# A nanobody against pyridoxamine 5'-phosphate oxidase

Target, pyridoxamine 5'-phosphate oxidase from Enemella dayhoffiae: MNDPVQELDESECWRLLGSQQVGRLATGAQPRPEIFPVNFVLDEGSIVFRTAPGNKLITLVINNQVAFEVDEYAAEASGWSVVCHGRAAIVEDAERIDRIAGLGLQPWVSTIKTHYVAIEVDEITGRRFNFGEQPEIEG

Starting nanobody (VHH): QVQLQESGGGLVQAGGSLRLSCAASGSIVSYYAMTWYRQAPGKQREWVATMTPNGVIVYASSVEGRFTLSRDNAKNTVYLQMNSLKPEDTAVYYCNLNTGRSYYWGQGTQVTVSS

The site on the target included a helix bearing E10, W14, R15 and S19, the adjoining Q21, the strand and loop from V41 to S46, E72 in another strand, and a helix and loop from R99 to Q106.

In the starting binder, numbered sequentially rather than by an antibody scheme, Y31 of CDR1 lay against target R15. T52 and P53 of CDR2 met target Q21 and S19, and framework W47 rested on target G102. In CDR3, N98, G100, R101 and Y103 formed hydrogen bonds with target L42, G45, S11 and D43, respectively.

Every structure, gain, loss and neutral result here was computed rather than measured. Each step mutated the running best, initially the starting design.

## Step 1: T to I at position 99

This CDR3 mutation ranked far lower than the start and was dropped. Binder T99 had only grazed target W14, yet the isoleucine variant could not be placed reliably on the target. So faint a contact did not explain so large a loss.

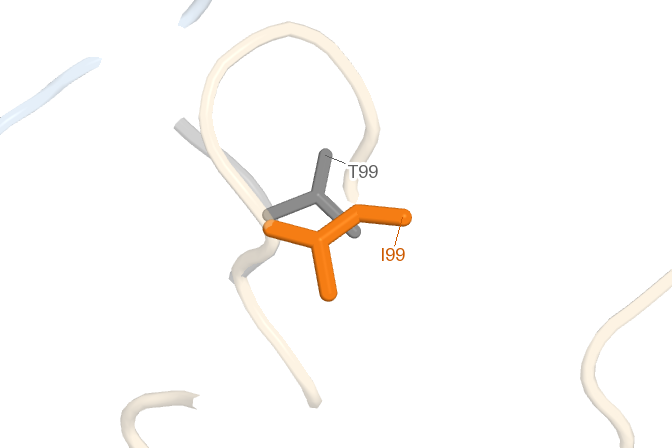
T to I at position 99, overlaid on the earlier pose, with the old side chain gray and the new one orange; target residues, blue elsewhere, are too distant to appear. In every panel, a dashed line is a polar contact in that particular model; the discussion ignores those that don't recur across predictions.

## Step 2: T to Q at position 99

Glutamine made the design less likely to bind, by the model, and was not kept. The light touch on target W14 again gave way to an uncertain placement. Since glutamine is polar, hydrophobicity alone seemed unlikely to account for both results at this position.

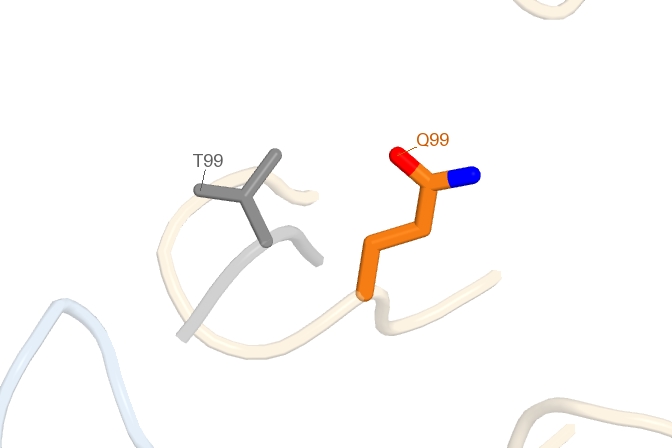
T to Q at position 99, with no target residue near enough to draw.

## Step 3: T to A at position 50 and V to I at position 58

Together these CDR2 mutations were predicted to be very damaging, so the start remained the running best. Binder T50 had no consistent target contact, and V58 only brushed target Q106. The variant had no dependable binding geometry, and neither the lost hydroxyl nor the added bulk could be singled out.

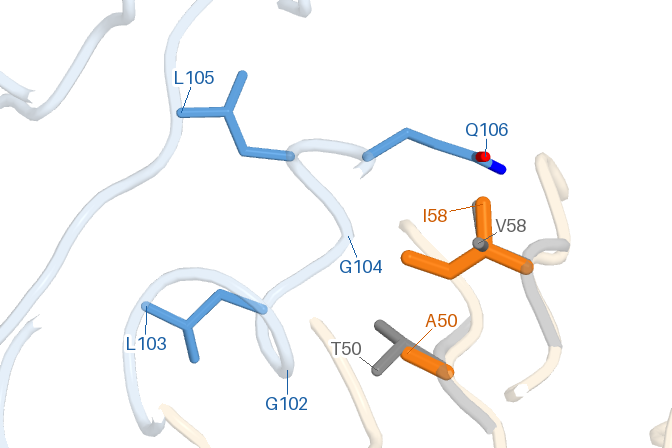
T to A at position 50 and V to I at position 58, overlaid on the earlier pose beside target G102 to Q106.

## Step 4: V to H at position 58, T to S at position 99 and Y to K at position 103

Predicted binding was much weaker, and all three mutations were discarded. Binder V58 and T99 had been marginal contacts, whereas Y103 had hydrogen-bonded to target D43 and packed against E44 and L103. That made the tyrosine's loss a plausible cause, but the mutations were not separated and the new complex was too uncertain to interpret.

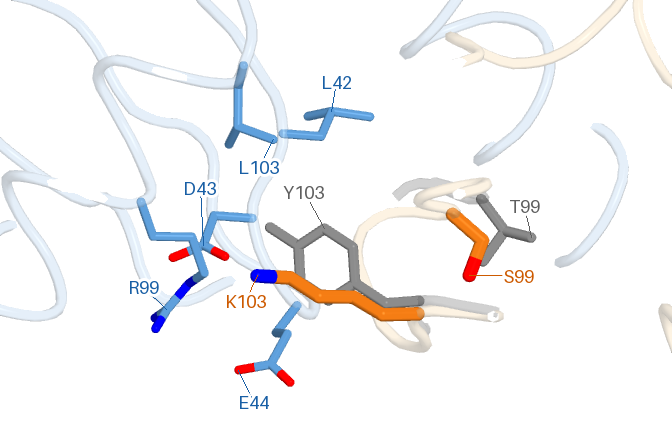
Y to K at position 103 and T to S at position 99, overlaid on the earlier pose with target D43, E44, R99 and L103.

## Step 5: G to T at position 100

The threonine variant ranked far lower and was set aside. Binder G100 had formed a backbone-to-backbone hydrogen bond with target G45; after the mutation, no convincing placement emerged. Having no side chain, glycine probably allowed a close approach or a backbone conformation that branched threonine could not match.

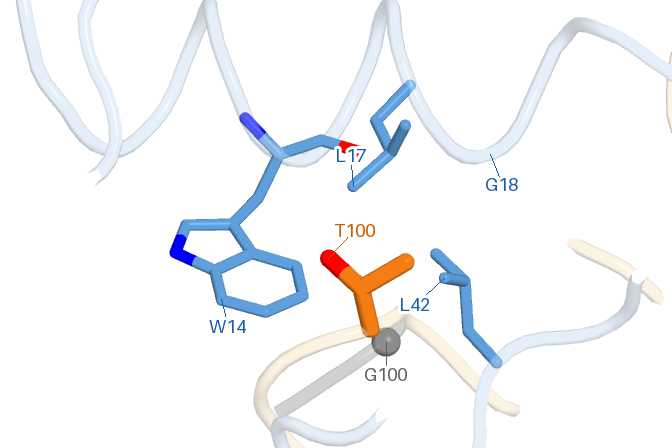
G to T at position 100, overlaid on the earlier pose near target W14, L17, G18 and L42.

## Step 6: N to K at position 54 and R to L at position 101

This pair was predicted to be advantageous and became the running best. In CDR2, N54 had skimmed target S19 and Q20, while the longer, positive K54 reached a salt bridge with target E72. In CDR3, L101 kept arginine's packing on target W14 but gave up its hydrogen bond to S11. The new charge pair may have driven the gain, though it was not tested alone.

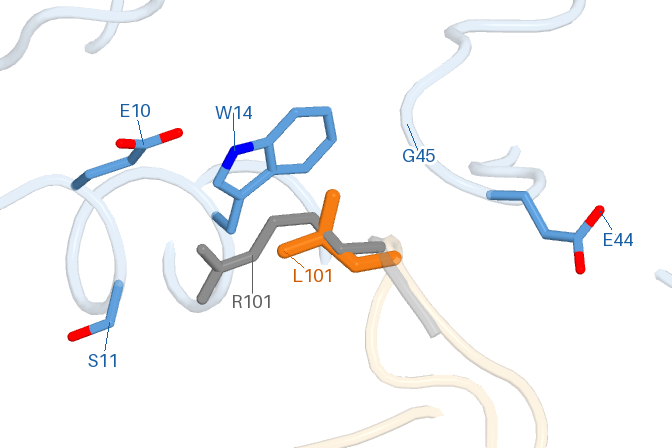
R to L at position 101, with target E10, S11, W14, E44 and G45.

## Step 7: Y to V at position 103

By the model, the valine variant was far less likely to bind, and tyrosine stayed. Binder Y103 had bonded to target D43 while lying against E44, R99 and L103. The variant's position was unresolved, probably because valine offered neither a hydroxyl nor a broad ring.

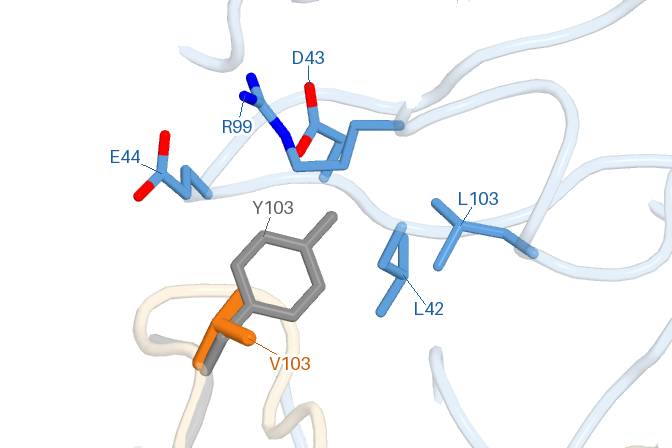
Y to V at position 103, overlaid on the earlier pose among target D43, E44, R99 and L103.

## Step 8: T to D at position 52

Aspartate was predicted to be tolerated, ranking about level with the running best without replacing it. Binder T52 had packed against target Q21, whereas D52 only grazed S19 and Q21. The threonine's contact apparently contributed little.

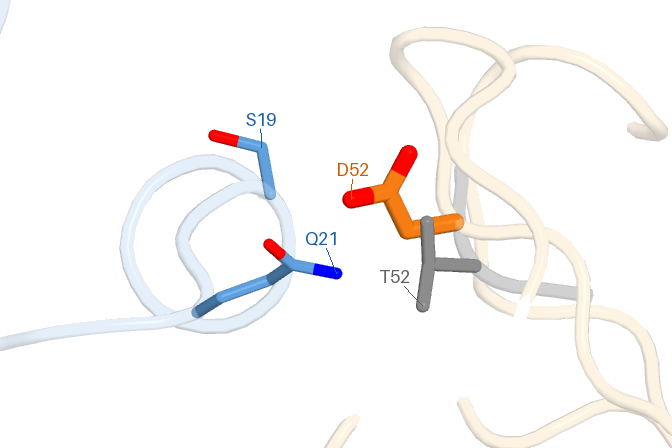
T to D at position 52, beside target S19 and Q21.

## Step 9: Y to H at position 103

Histidine gave much weaker predicted binding and was rejected. No reliable complex remained to compare with the tyrosine's contacts at target D43, E44, R99 and L103. Histidine is aromatic and can hydrogen-bond, but it is shorter, which suggested that tyrosine's size and reach mattered.

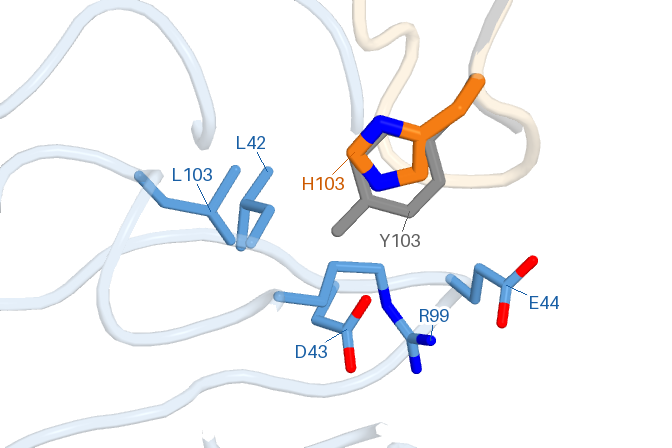
Y to H at position 103, overlaid on the earlier pose among target D43, E44, R99 and L103.

## Step 10: S to R at position 102

This CDR3 mutation ranked higher and was carried forward. Neither serine nor arginine made a lasting contact with the target, so the contacts left the gain unexplained. Added positive charge might have suited a site containing several acidic residues.

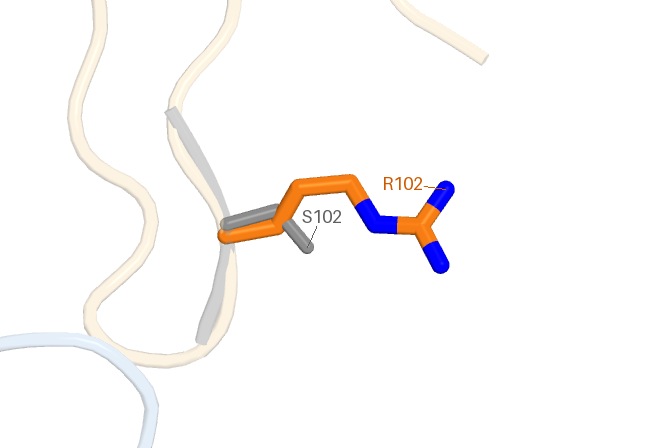
S to R at position 102, with no target residue near enough to draw.

## Step 11: T to W at position 52

Predicted binding grew stronger, and tryptophan joined the running best. By this stage binder T52 only brushed target Q21, while W52 packed against it. The broad indole ring probably covered surface that a small side chain could scarcely reach.

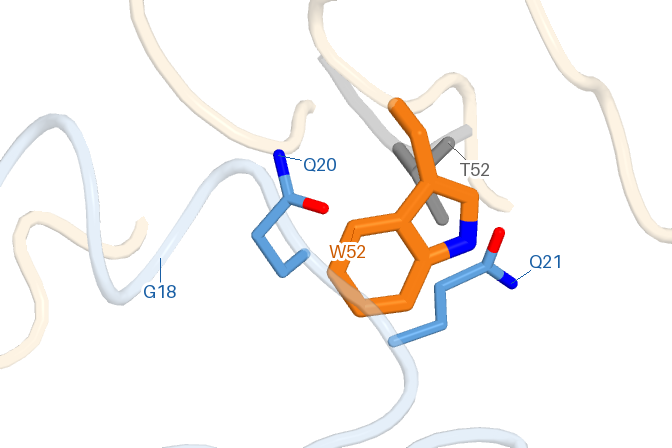
T to W at position 52, with target G18, Q20 and Q21.

## Step 12: W to S at position 52

Serine ranked lower, so tryptophan was retained. Packing against target Q21 dwindled to a light touch. Threonine and aspartate had ranked alike, and both threonine and serine fell below tryptophan, a pattern consistent with a preference for a large contact surface.

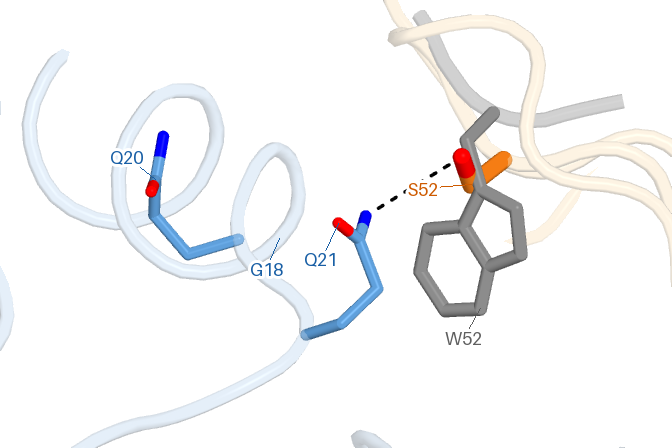
W to S at position 52, with target G18, Q20 and Q21.

## Step 13: P to L at position 53 and Y to K at position 103

The model rated this pair far less likely to bind, and neither mutation was kept. Binder P53 had rested on target S19, and Y103 had bonded to D43 amid E44, R99 and L103. The variant had no trustworthy placement, and either change could have been responsible. Lysine might seem suited to two acidic neighbors, but both combinations containing K103 ranked far lower.

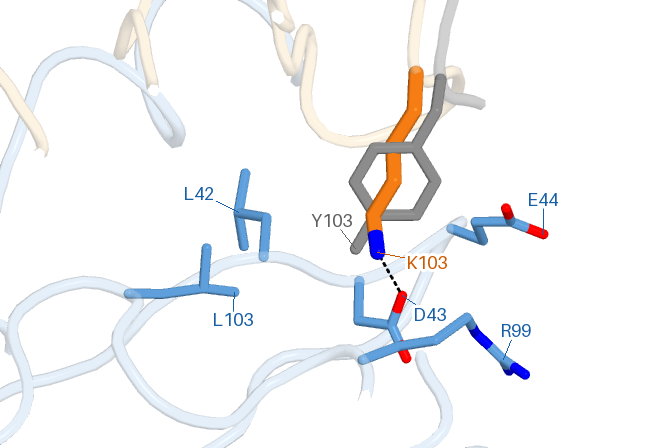
Y to K at position 103, with target L42, D43, E44, R99 and L103.

## Step 14: Y to D at position 31 and T to D at position 99

With two new aspartates, the design was more likely to bind, by the model, and became the running best. Binder D31 preserved tyrosine's packing on target R15 and added a salt bridge to it. D99, like threonine, only skimmed target W14. The salt bridge was the more evident explanation, though the pairing prevented assigning credit. Position 99 could evidently accept a replacement, at least in this setting.

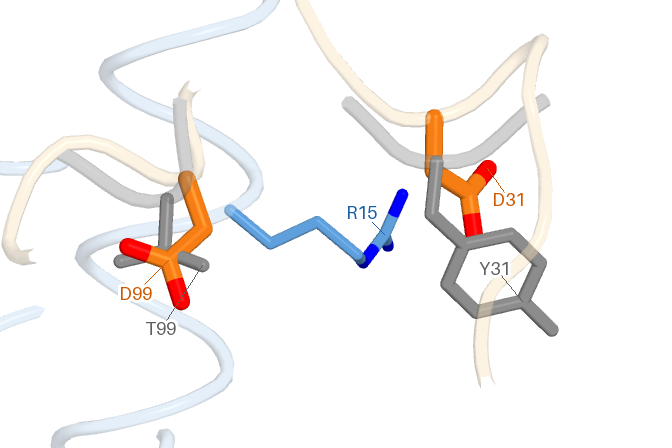
Y to D at position 31 and T to D at position 99, with target R15.

## Step 15: A to V at position 33

This CDR1 mutation left predicted binding about the same, and the running best did not change. Binder A33 had no persistent contact, and V33 just reached target G18. The extra bulk seemed to fit without adding much.

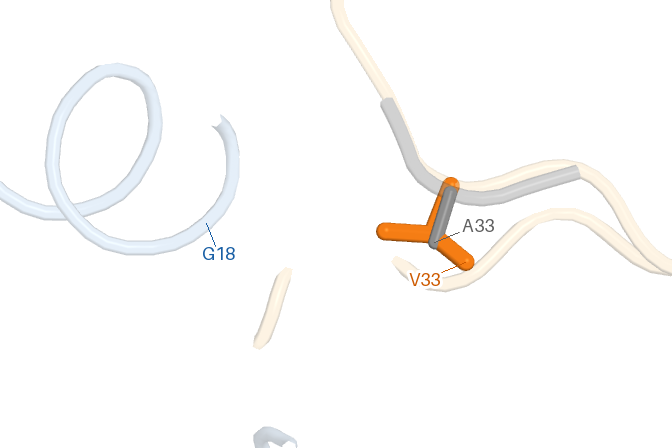
A to V at position 33, near target G18.

## Step 16: P to N at position 53

Asparagine was predicted to be highly damaging, and proline stayed. Both residues packed against target S19, so the contacts did not account for the drop. Proline restricts the backbone and may have held CDR2 in a useful shape, an idea also compatible with the leucine variant in step 13.

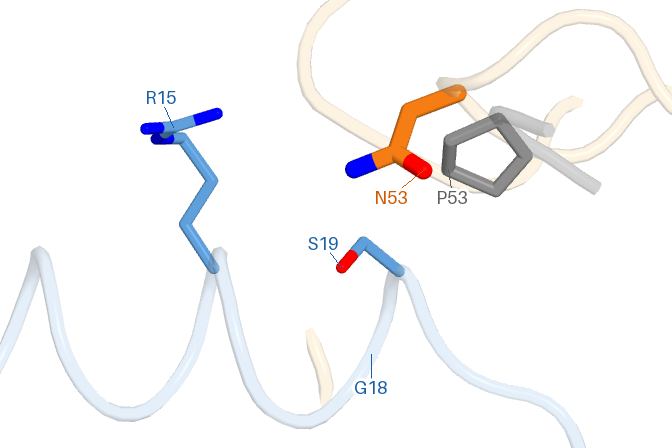
P to N at position 53, with target R15, G18 and S19.

## Step 17: A to V at position 33, V to Y at position 58 and L to R at position 101

The triple mutant ranked higher and was adopted. Binder V33 lightly touched target G18 and L103, where alanine had made no steady contact. V58 had packed on target Q106, whereas Y58 lay against G104 and hydrogen-bonded to Q21. R101 kept leucine's packing on target W14 and added a salt bridge with E10, a different partner from the S11 it had bonded to at the start.

Contacts also shifted elsewhere. Binder T50 and W52 gained hydrogen bonds to the backbones of target G102 and L103, respectively, and binder Y103 gained packing on D43. Meanwhile, binder Y37 lost its bond to the target G102 backbone, W47 its packing on G104, and V56 its packing on Q21. Since valine at 33 had been neutral alone, positions 58 and 101 were the likelier contributors, but their shares were unknown.

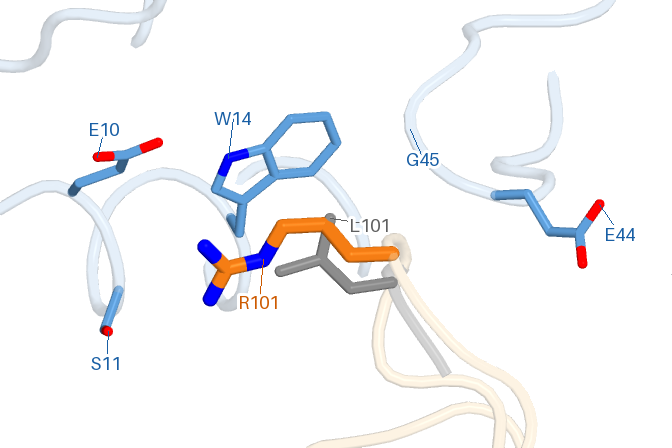
L to R at position 101, with target E10, S11, W14, E44 and G45.

## The final design

The design from step 17 was the overall best and ranked far higher than the start. It carried the new residues D31, V33, W52, K54, Y58, D99 and R102, with position 101 restored to arginine.

Final sequence: QVQLQESGGGLVQAGGSLRLSCAASGSIVSDYVMTWYRQAPGKQREWVATMWPKGVIYYASSVEGRFTLSRDNAKNTVYLQMNSLKPEDTAVYYCNLNDGRRYYWGQGTQVTVSS

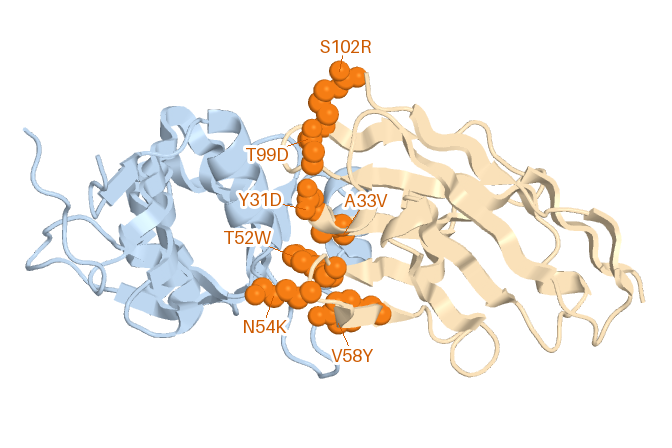
The whole final complex, with the target pale blue, the binder pale orange and side chains that differ from the start as orange spheres.

## What this target wanted from a binder

In CDR3, the predictions favored glycine at 100 against the target G45 backbone and tyrosine at 103, with its ring and its hydrogen bond to target D43. Binder N98 and framework W47 bonded to the target backbone at L42 and G102, though neither was varied.

In CDR2, they favored a large aromatic at 52 against target Q21 and V41, and proline at 53 against S19. Tyrosine at 58, also reaching target Q21, was favored as part of a combination.

Higher-ranked designs also paired opposite charges: binder D31 with target R15, K54 with E72, and R101 with E10, the arginine also packing on W14. Each pair arrived alongside other mutations, whereas arginine at 102 was favored alone, without a steady contact.

The predictions argued against replacing binder G100, Y103 or P53, shrinking W52, placing isoleucine or glutamine at 99, or combining alanine at 50 with isoleucine at 58. Even positions with little target contact were not necessarily safe to change.